Interviewer: The site on our target, a PaREP1 family protein from Sulfolobaceae, mixes charged and greasy side chains. How can a nanobody cover it without burying charges unpaired? Numbering is sequential along each chain.

The target: MPIRDEQTYAKMSYNDFKVAFERLKRGELKLSAWRAYKSLRRMLQSLAMKYDLHRKDTPCAVPKNCMIRVAEELEKYYNGITEMTREALRLFDEWKENYARREDIIKLLKELRFEWISSHLTKEEMNEIEEIKKELENL

The starting nanobody: EVQLVESGGGLVQTGGSLRLSCTASGSISGFGFMGWYRQVPGTQYELVAGIVIKEGPDYEDSVKGRFTISRDNAKNTLYLQMNSLKPEDTGMYYCAGESDFWPRESWGQGTQVTVSS

Structure prediction before any mutation:
Amino acid sequence: MPIRDEQTYAKMSYNDFKVAFERLKRGELKLSAWRAYKSLRRMLQSLAMKYDLHRKDTPCAVPKNCMIRVAEELEKYYNGITEMTREALRLFDEWKENYARREDIIKLLKELRFEWISSHLTKEEMNEIEEIKKELENL
Amino acid sequence: EVQLVESGGGLVQTGGSLRLSCTASGSISGFGFMGWYRQVPGTQYELVAGIVIKEGPDYEDSVKGRFTISRDNAKNTLYLQMNSLKPEDTGMYYCAGESDFWPRESWGQGTQVTVSS
Repeated sequence: MPIRDEQTYAKMSYNDFKVAFERLKRGELKLSAWRAYKSLRRMLQSLAMKYDLHRKDTPCAVPKNCMIRVAEELEKYYNGITEMTREALRLFDEWKENYARREDIIKLLKELRFEWISSHLTKEEMNEIEEIKKELENL
Repeated sequence: EVQLVESGGGLVQTGGSLRLSCTASGSISGFGFMGWYRQVPGTQYELVAGIVIKEGPDYEDSVKGRFTISRDNAKNTLYLQMNSLKPEDTGMYYCAGESDFWPRESWGQGTQVTVSS
């Protein structure tokens, strides 16, 4: 069944965030970069549905080539989302070029604002995100 | 636009095996990512296994060592070999692909896997 709801995308964003951190700790930087990029993209998909900015004629809510345009529309609600999106696309480009910079992964993971989609997450999930963010500060 | 169709699901006993296939209506060589997601009704979609171009496969921890993902670009098909199946593996399995020259992510309609005790 096609994914077309805000909560599903929000949960996928949270799962991708966790996996990105686990891969980072294992030194699997390219896999970590990919999941960090997906975490941002899934967050955009969730937020795009909230403001009717998603594609309605396909199962995919926010195509990669629309991410900046969607982020720009969302900026008035979520300050900093456009620059965060550029950072995620930088990770995608690094990954596509067969590398990943640890510093770029950490930056994006620290900057992801799960408060923006917290209505779709449990208290326990939000607490886990905060714990991961504290660990990221020590890196 | 490439359409994806899953097949190979079914009913199997604990410890059994299934091989899922995801056949594309066109070339899959342009997908930078292809993967299998699963969903138990009323729960979240979980990425079970994925192939990211220029990387090895990535597996969800609970399936490592039991599932193997592979792509056959000549047949435009993605496979998931599922061995040592457990009741916890029961769910609807979806194939998905993401192309470098997008406009969009491709998803199939799903194939049911049911693992009985």

Designer: The starting design, our first baseline, has no reliable pose. Every structure and outcome here is predicted by a model, and none is measured.

Interviewer: Does Tyr59Arg + Asp100Glu + Arg104Lys, spanning CDR2 and CDR3, give the target a stronger partner?

Designer: No, a weaker one by prediction. Neither design docks convincingly, so contacts cannot explain the drop.

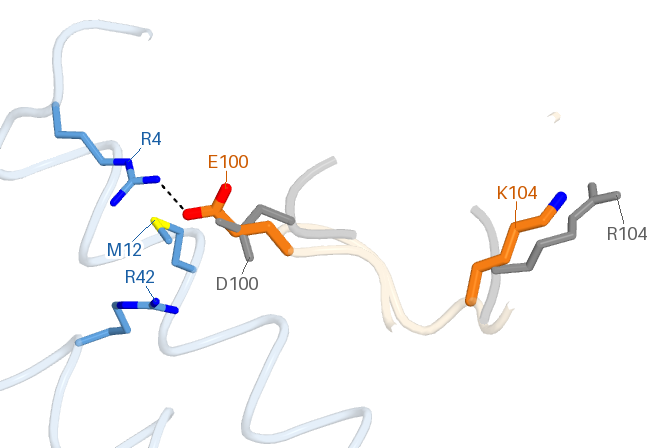
Asp100Glu + Arg104Lys near target Arg4, Met12 and Arg42, with old side chains gray, new ones orange and target residues blue. The close-ups each come from a single predicted structure, whose polar contacts are dashed; the description keeps to bonds found in a majority of the models.

Interviewer: Should I expect Pro103Val, in CDR3, to alter binding?

Designer: Yes, greatly for the better in the model. A credible pose appears, with Val103 against target Asn65 and its backbone hydrogen-bonding to target Arg41 and Lys64. Replacing proline may let this loop settle differently. This becomes the baseline.

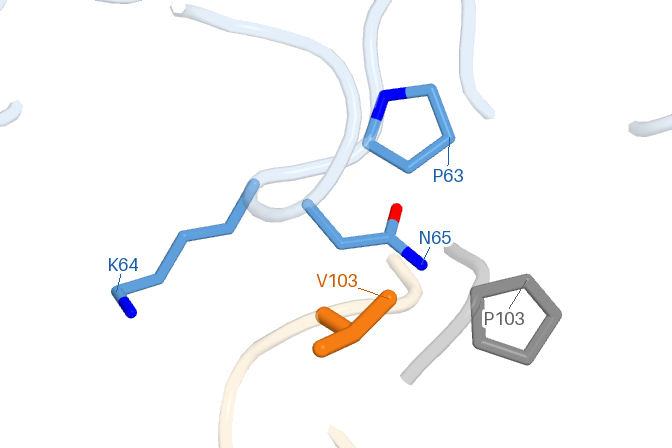
Pro103Val with target Pro63, Lys64 and Asn65.

Interviewer: Is the CDR3 mutant Trp102Ile a stronger binder?

Designer: No, it is predicted to be weaker. Tryptophan lies against target Trp34, Phe92 and Trp95, whereas isoleucine only grazes target Asn65. Val103 also loses its hydrogen bonds. In this pose, the broad ring probably helps position the loop.

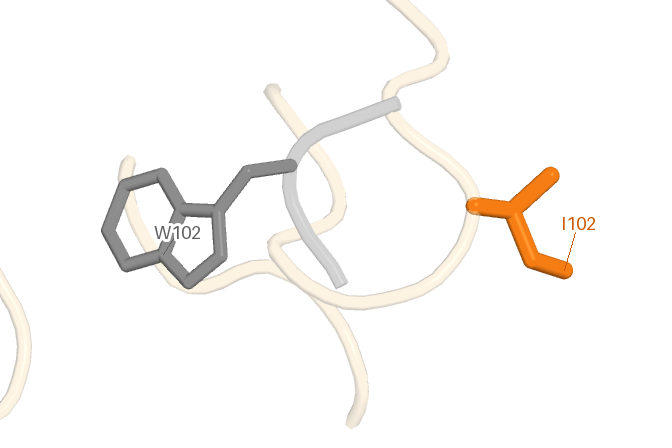
Trp102Ile, with no target residue near enough to draw.

Interviewer: Can I order Phe33Tyr + Val52Asp + Trp102Phe without losing binding?

Designer: No, predicted binding drops sharply, leaving no reliable pose. Phe33 in CDR1 touched target Trp34, Val52 in CDR2 touched target Trp95, and Trp102 touched both. Putting a charge against an aromatic patch may be costly, but the three changes cannot be separated.

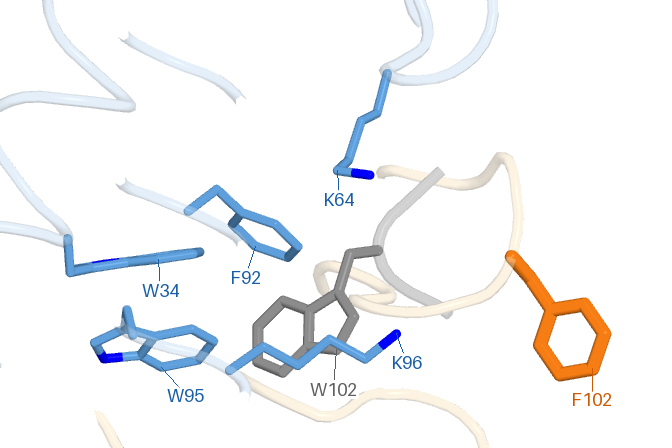
Trp102Phe with target Trp34, Phe92 and Trp95.

Interviewer: Would Glu105Ser, in CDR3, disrupt binding?

Designer: Yes, severely, the model says, and docking becomes uncertain. Glutamate forms salt bridges with target Lys38 and Arg42, hydrogen-bonds to target Gln45 and rests on target Cys60. Serine presumably lacks both the charge and the reach.

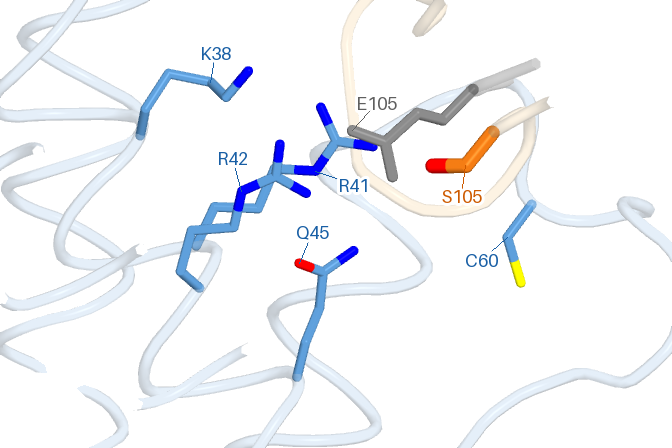
Glu105Ser with target Lys38, Arg42, Gln45 and Cys60.

Interviewer: Does Asp58Met + Arg104Glu improve affinity?

Designer: No, computed affinity falls steeply, with no dependable pose. Asp58 in CDR2 paired with target Arg23 and leaned on target Leu31, while Arg104 had no stable contact. I suspect the missing salt bridge, though the charge reversal could contribute.

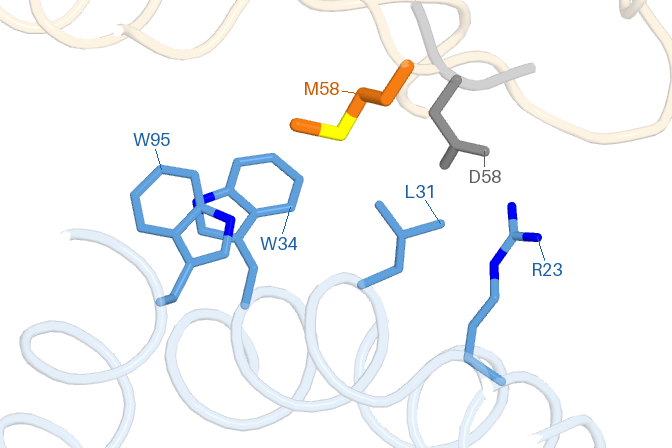
Asp58Met with target Arg23 and Leu31.

Interviewer: Does Glu55Leu + Asp58Gly + Tyr59Leu, all in CDR2, make a stronger partner?

Designer: No, a far weaker one in the prediction, without a convincing pose. Glu55 paired with target Lys30 and Asp58 with target Arg23, which Tyr59 only brushed. Removing both acids plausibly leaves this loop poorly matched to its basic neighbours.

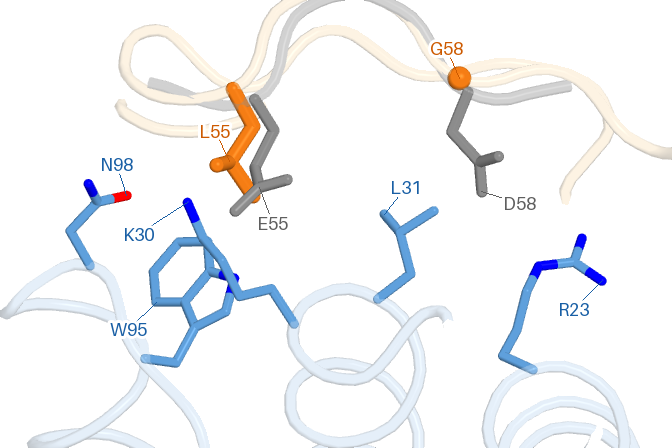
Glu55Leu + Asp58Gly with target Arg23, Lys30 and Leu31.

Interviewer: Should I expect Lys54Ala + Glu98Asp + Glu105Asp to leave binding intact?

Designer: No, predicted binding is much worse, and the pose is unresolved. Lys54 in CDR2 made only glancing contacts. In CDR3, Glu98 paired with target Lys38 and Arg41, and Glu105 with target Lys38 and Arg42. Aspartate keeps the charge but is one carbon shorter, so reach may matter.

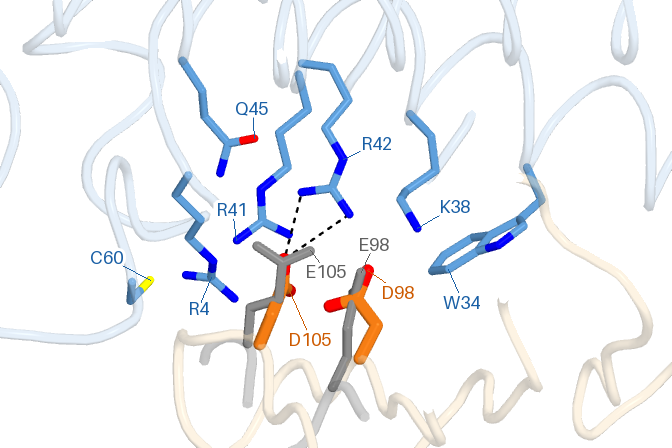
Glu98Asp + Glu105Asp with target Lys38, Arg41 and Arg42.

Interviewer: Is Glu98Gln + Arg104Gln + Glu105Thr a stronger binder?

Designer: No, it is modelled as far weaker, with no trustworthy pose. Arg104 had no lasting contact to lose, but neutralizing both glutamates probably leaves the target's basic cluster without partners.

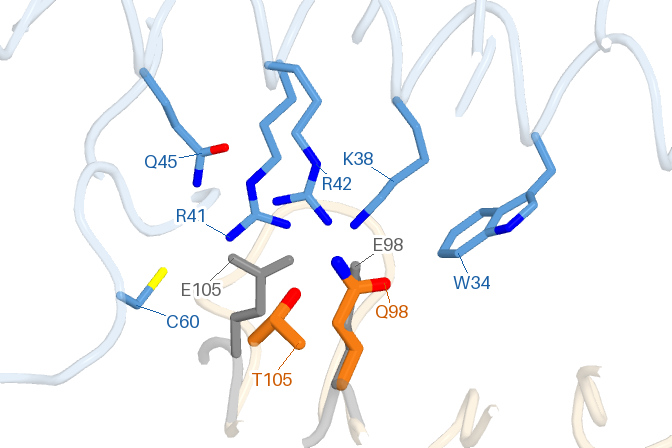
Glu98Gln + Glu105Thr with target Lys38, Arg41 and Arg42.

Interviewer: Can I order Val103Gln + Arg104Asn without losing binding?

Designer: Yes, predicted binding improves. Gln103 keeps valine's contacts and adds a hydrogen bond to the backbone of target Asn65. Asn104 skims target Cys60 and Pro63, and removes a positive charge near a basic surface. Either could help, and both enter the baseline.

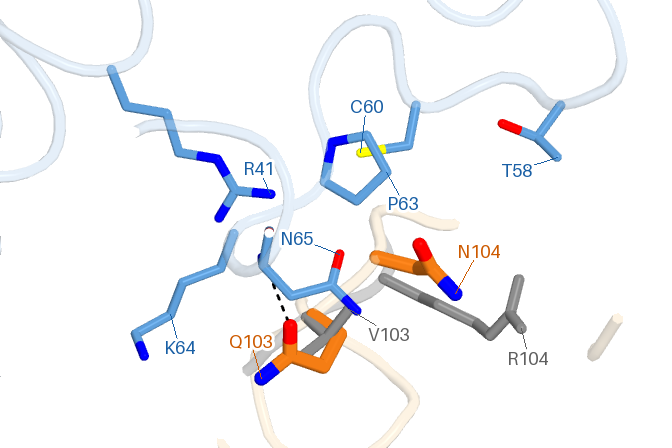
Val103Gln + Arg104Asn with target Arg41, Cys60, Pro63 and Asn65.

Interviewer: Would Phe33Tyr + Ile53Tyr + Glu98Tyr disrupt binding?

Designer: Yes, badly, by prediction. Tyr33 still meets target Trp34, but Tyr53 in CDR2 loses isoleucine's light touch on target Trp95. Tyr98 trades two salt bridges for packing against target Trp34, Lys64 and Phe92, and binder Trp102 loses its aromatic contacts. A new salt bridge from binder Asp100 to target Lys96 apparently cannot compensate.

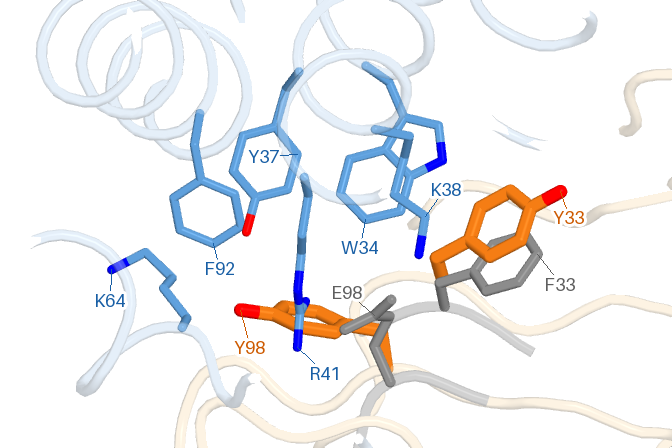
Phe33Tyr + Glu98Tyr with target Trp34, Lys38, Arg41 and Phe92.

Interviewer: Does Phe33Leu improve affinity?

Designer: No, predicted affinity drops. Leucine still touches target Trp34, and binder Ile53 even gains packing on target Trp95, so the contacts don't explain it. A flat ring may simply fit tryptophan better.

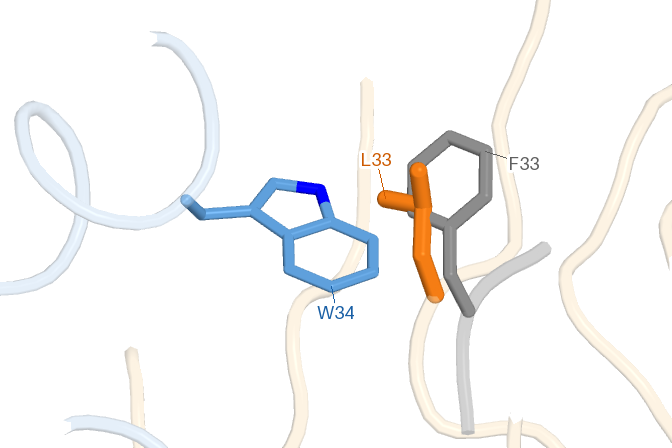
Phe33Leu with target Trp34.

Interviewer: Does Ile53Thr + Lys54Arg + Tyr59His give the target a stronger partner?

Designer: No, a weaker one in the model. Lys54 just reached target Lys96, whereas arginine hydrogen-bonds to target Asn98 and the backbones of target Trp95 and Lys96. His59 still brushes target Arg23. However, Thr53 and binder Trp102 both leave the aromatic patch, which may outweigh the added bonds.

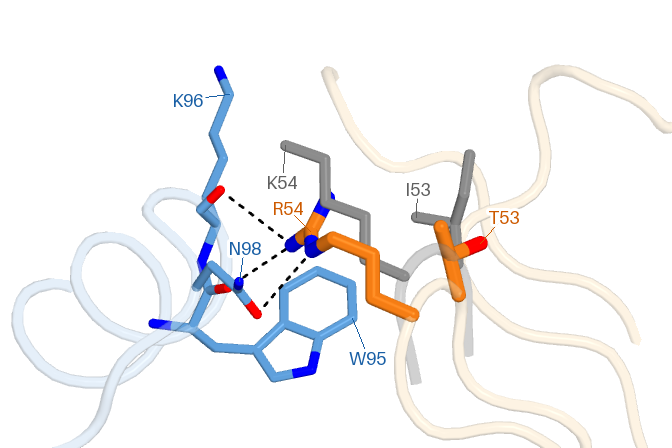
Ile53Thr + Lys54Arg with target Trp95, Lys96 and Asn98.

Interviewer: Should I expect Gly32Asn + Ile53Gly + Gln103Pro to alter binding?

Designer: Yes, for the better by prediction, so this becomes the baseline. Asn32 in CDR1 packs against target Trp95, where glycine had no regular contact, and Gly53 still grazes that residue. Pro103 gives up hydrogen bonds to target Arg41 and Asn65, but keeps the one to target Lys64 and rests on target Pro63 and Asn65.

Binder Trp102 leaves the aromatic patch, while framework Tyr45 gains target Met12 and framework Leu47 gains target Trp34 and Arg35. The interface seems to rearrange, so proline's earlier cost apparently depended on its surroundings.

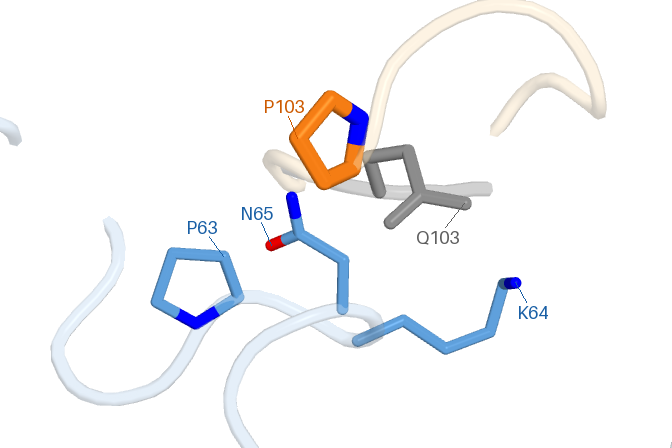
Gln103Pro with target Pro63, Lys64 and Asn65.

Interviewer: Is Phe31Ile + Glu55Asp + Gly56Ser a stronger binder?

Designer: Yes, it is predicted to be stronger, and all three carry forward. Position 31 in CDR1 makes no consistent contact either way. Asp55 loses glutamate's salt bridge to target Lys30, while Ser56 newly brushes target Lys30 and Leu31. Some packing elsewhere goes, but binder Asn32 gains target Phe92 and a hydrogen bond to target Lys96, so the benefit may be indirect.

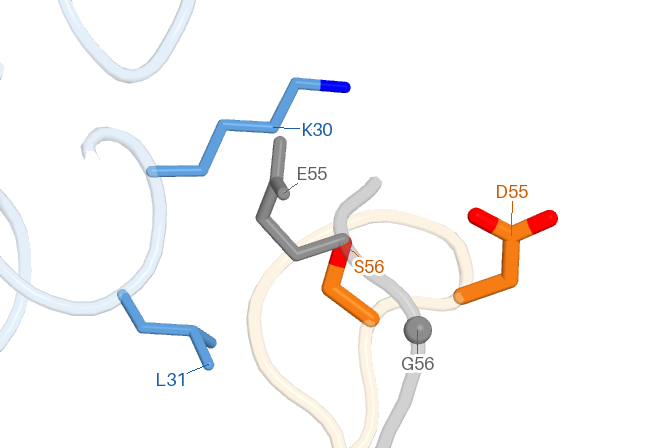
Glu55Asp + Gly56Ser with target Lys30 and Leu31.

Interviewer: Can I order Asp58Tyr without losing binding?

Designer: No, predicted binding falls heavily, and no secure pose remains. Aspartate paired with target Arg23 and packed against target Leu31. Tyrosine is bulky and neutral, and since the methionine and glycine mutants also fared badly, the charge is probably what matters.

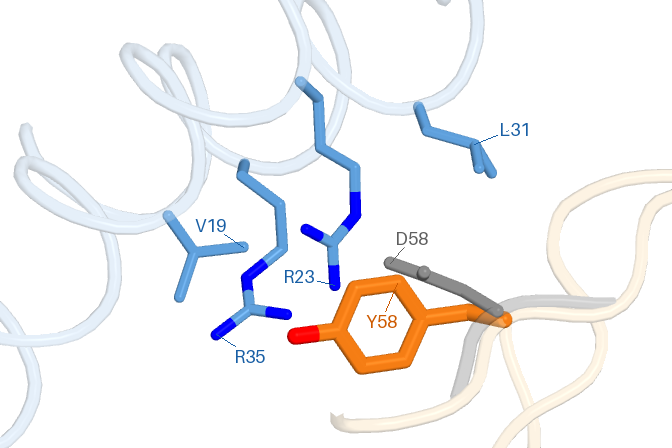
Asp58Tyr with target Arg23 and Leu31.

Interviewer: Which design comes out best?

Designer: The baseline that took in Phe31Ile + Glu55Asp + Gly56Ser, with a confidently modelled interface and far better predicted binding than the start.

Its sequence: EVQLVESGGGLVQTGGSLRLSCTASGSISGINFMGWYRQVPGTQYELVAGIVGKDSPDYEDSVKGRFTISRDNAKNTLYLQMNSLKPEDTGMYYCAGESDFWPNESWGQGTQVTVSS

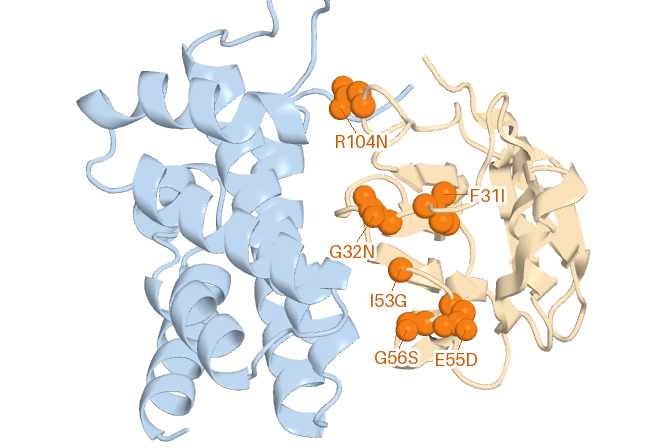
The final complex, target pale blue and binder pale orange, with side chains that differ from the start as orange spheres.

Interviewer: What does this target want from a binder?

Designer: The predictions favor well-placed acids: Asp58 facing target Arg23, and Glu98 and Glu105 facing target Lys38, Arg41 and Arg42. Single changes support Asp58 and Glu105, while Glu98 was only changed in combination. Binder Asp61 and Asp100 add salt bridges to target Arg26 and Lys96.

They also favor covering target Trp34, Phe92 and Trp95, here with the binder's aromatic Phe33, hydrophobic Val52 and compact Asn32. Framework Tyr37, Tyr45 and Trp107 add packing near the target's N-terminus.

They argue against neutralizing Asp58, shortening or neutralizing the CDR3 glutamates, and replacing Phe33's ring with leucine. Extra hydrogen bonds are no guarantee of a gain, especially if the aromatic patch loses its cover.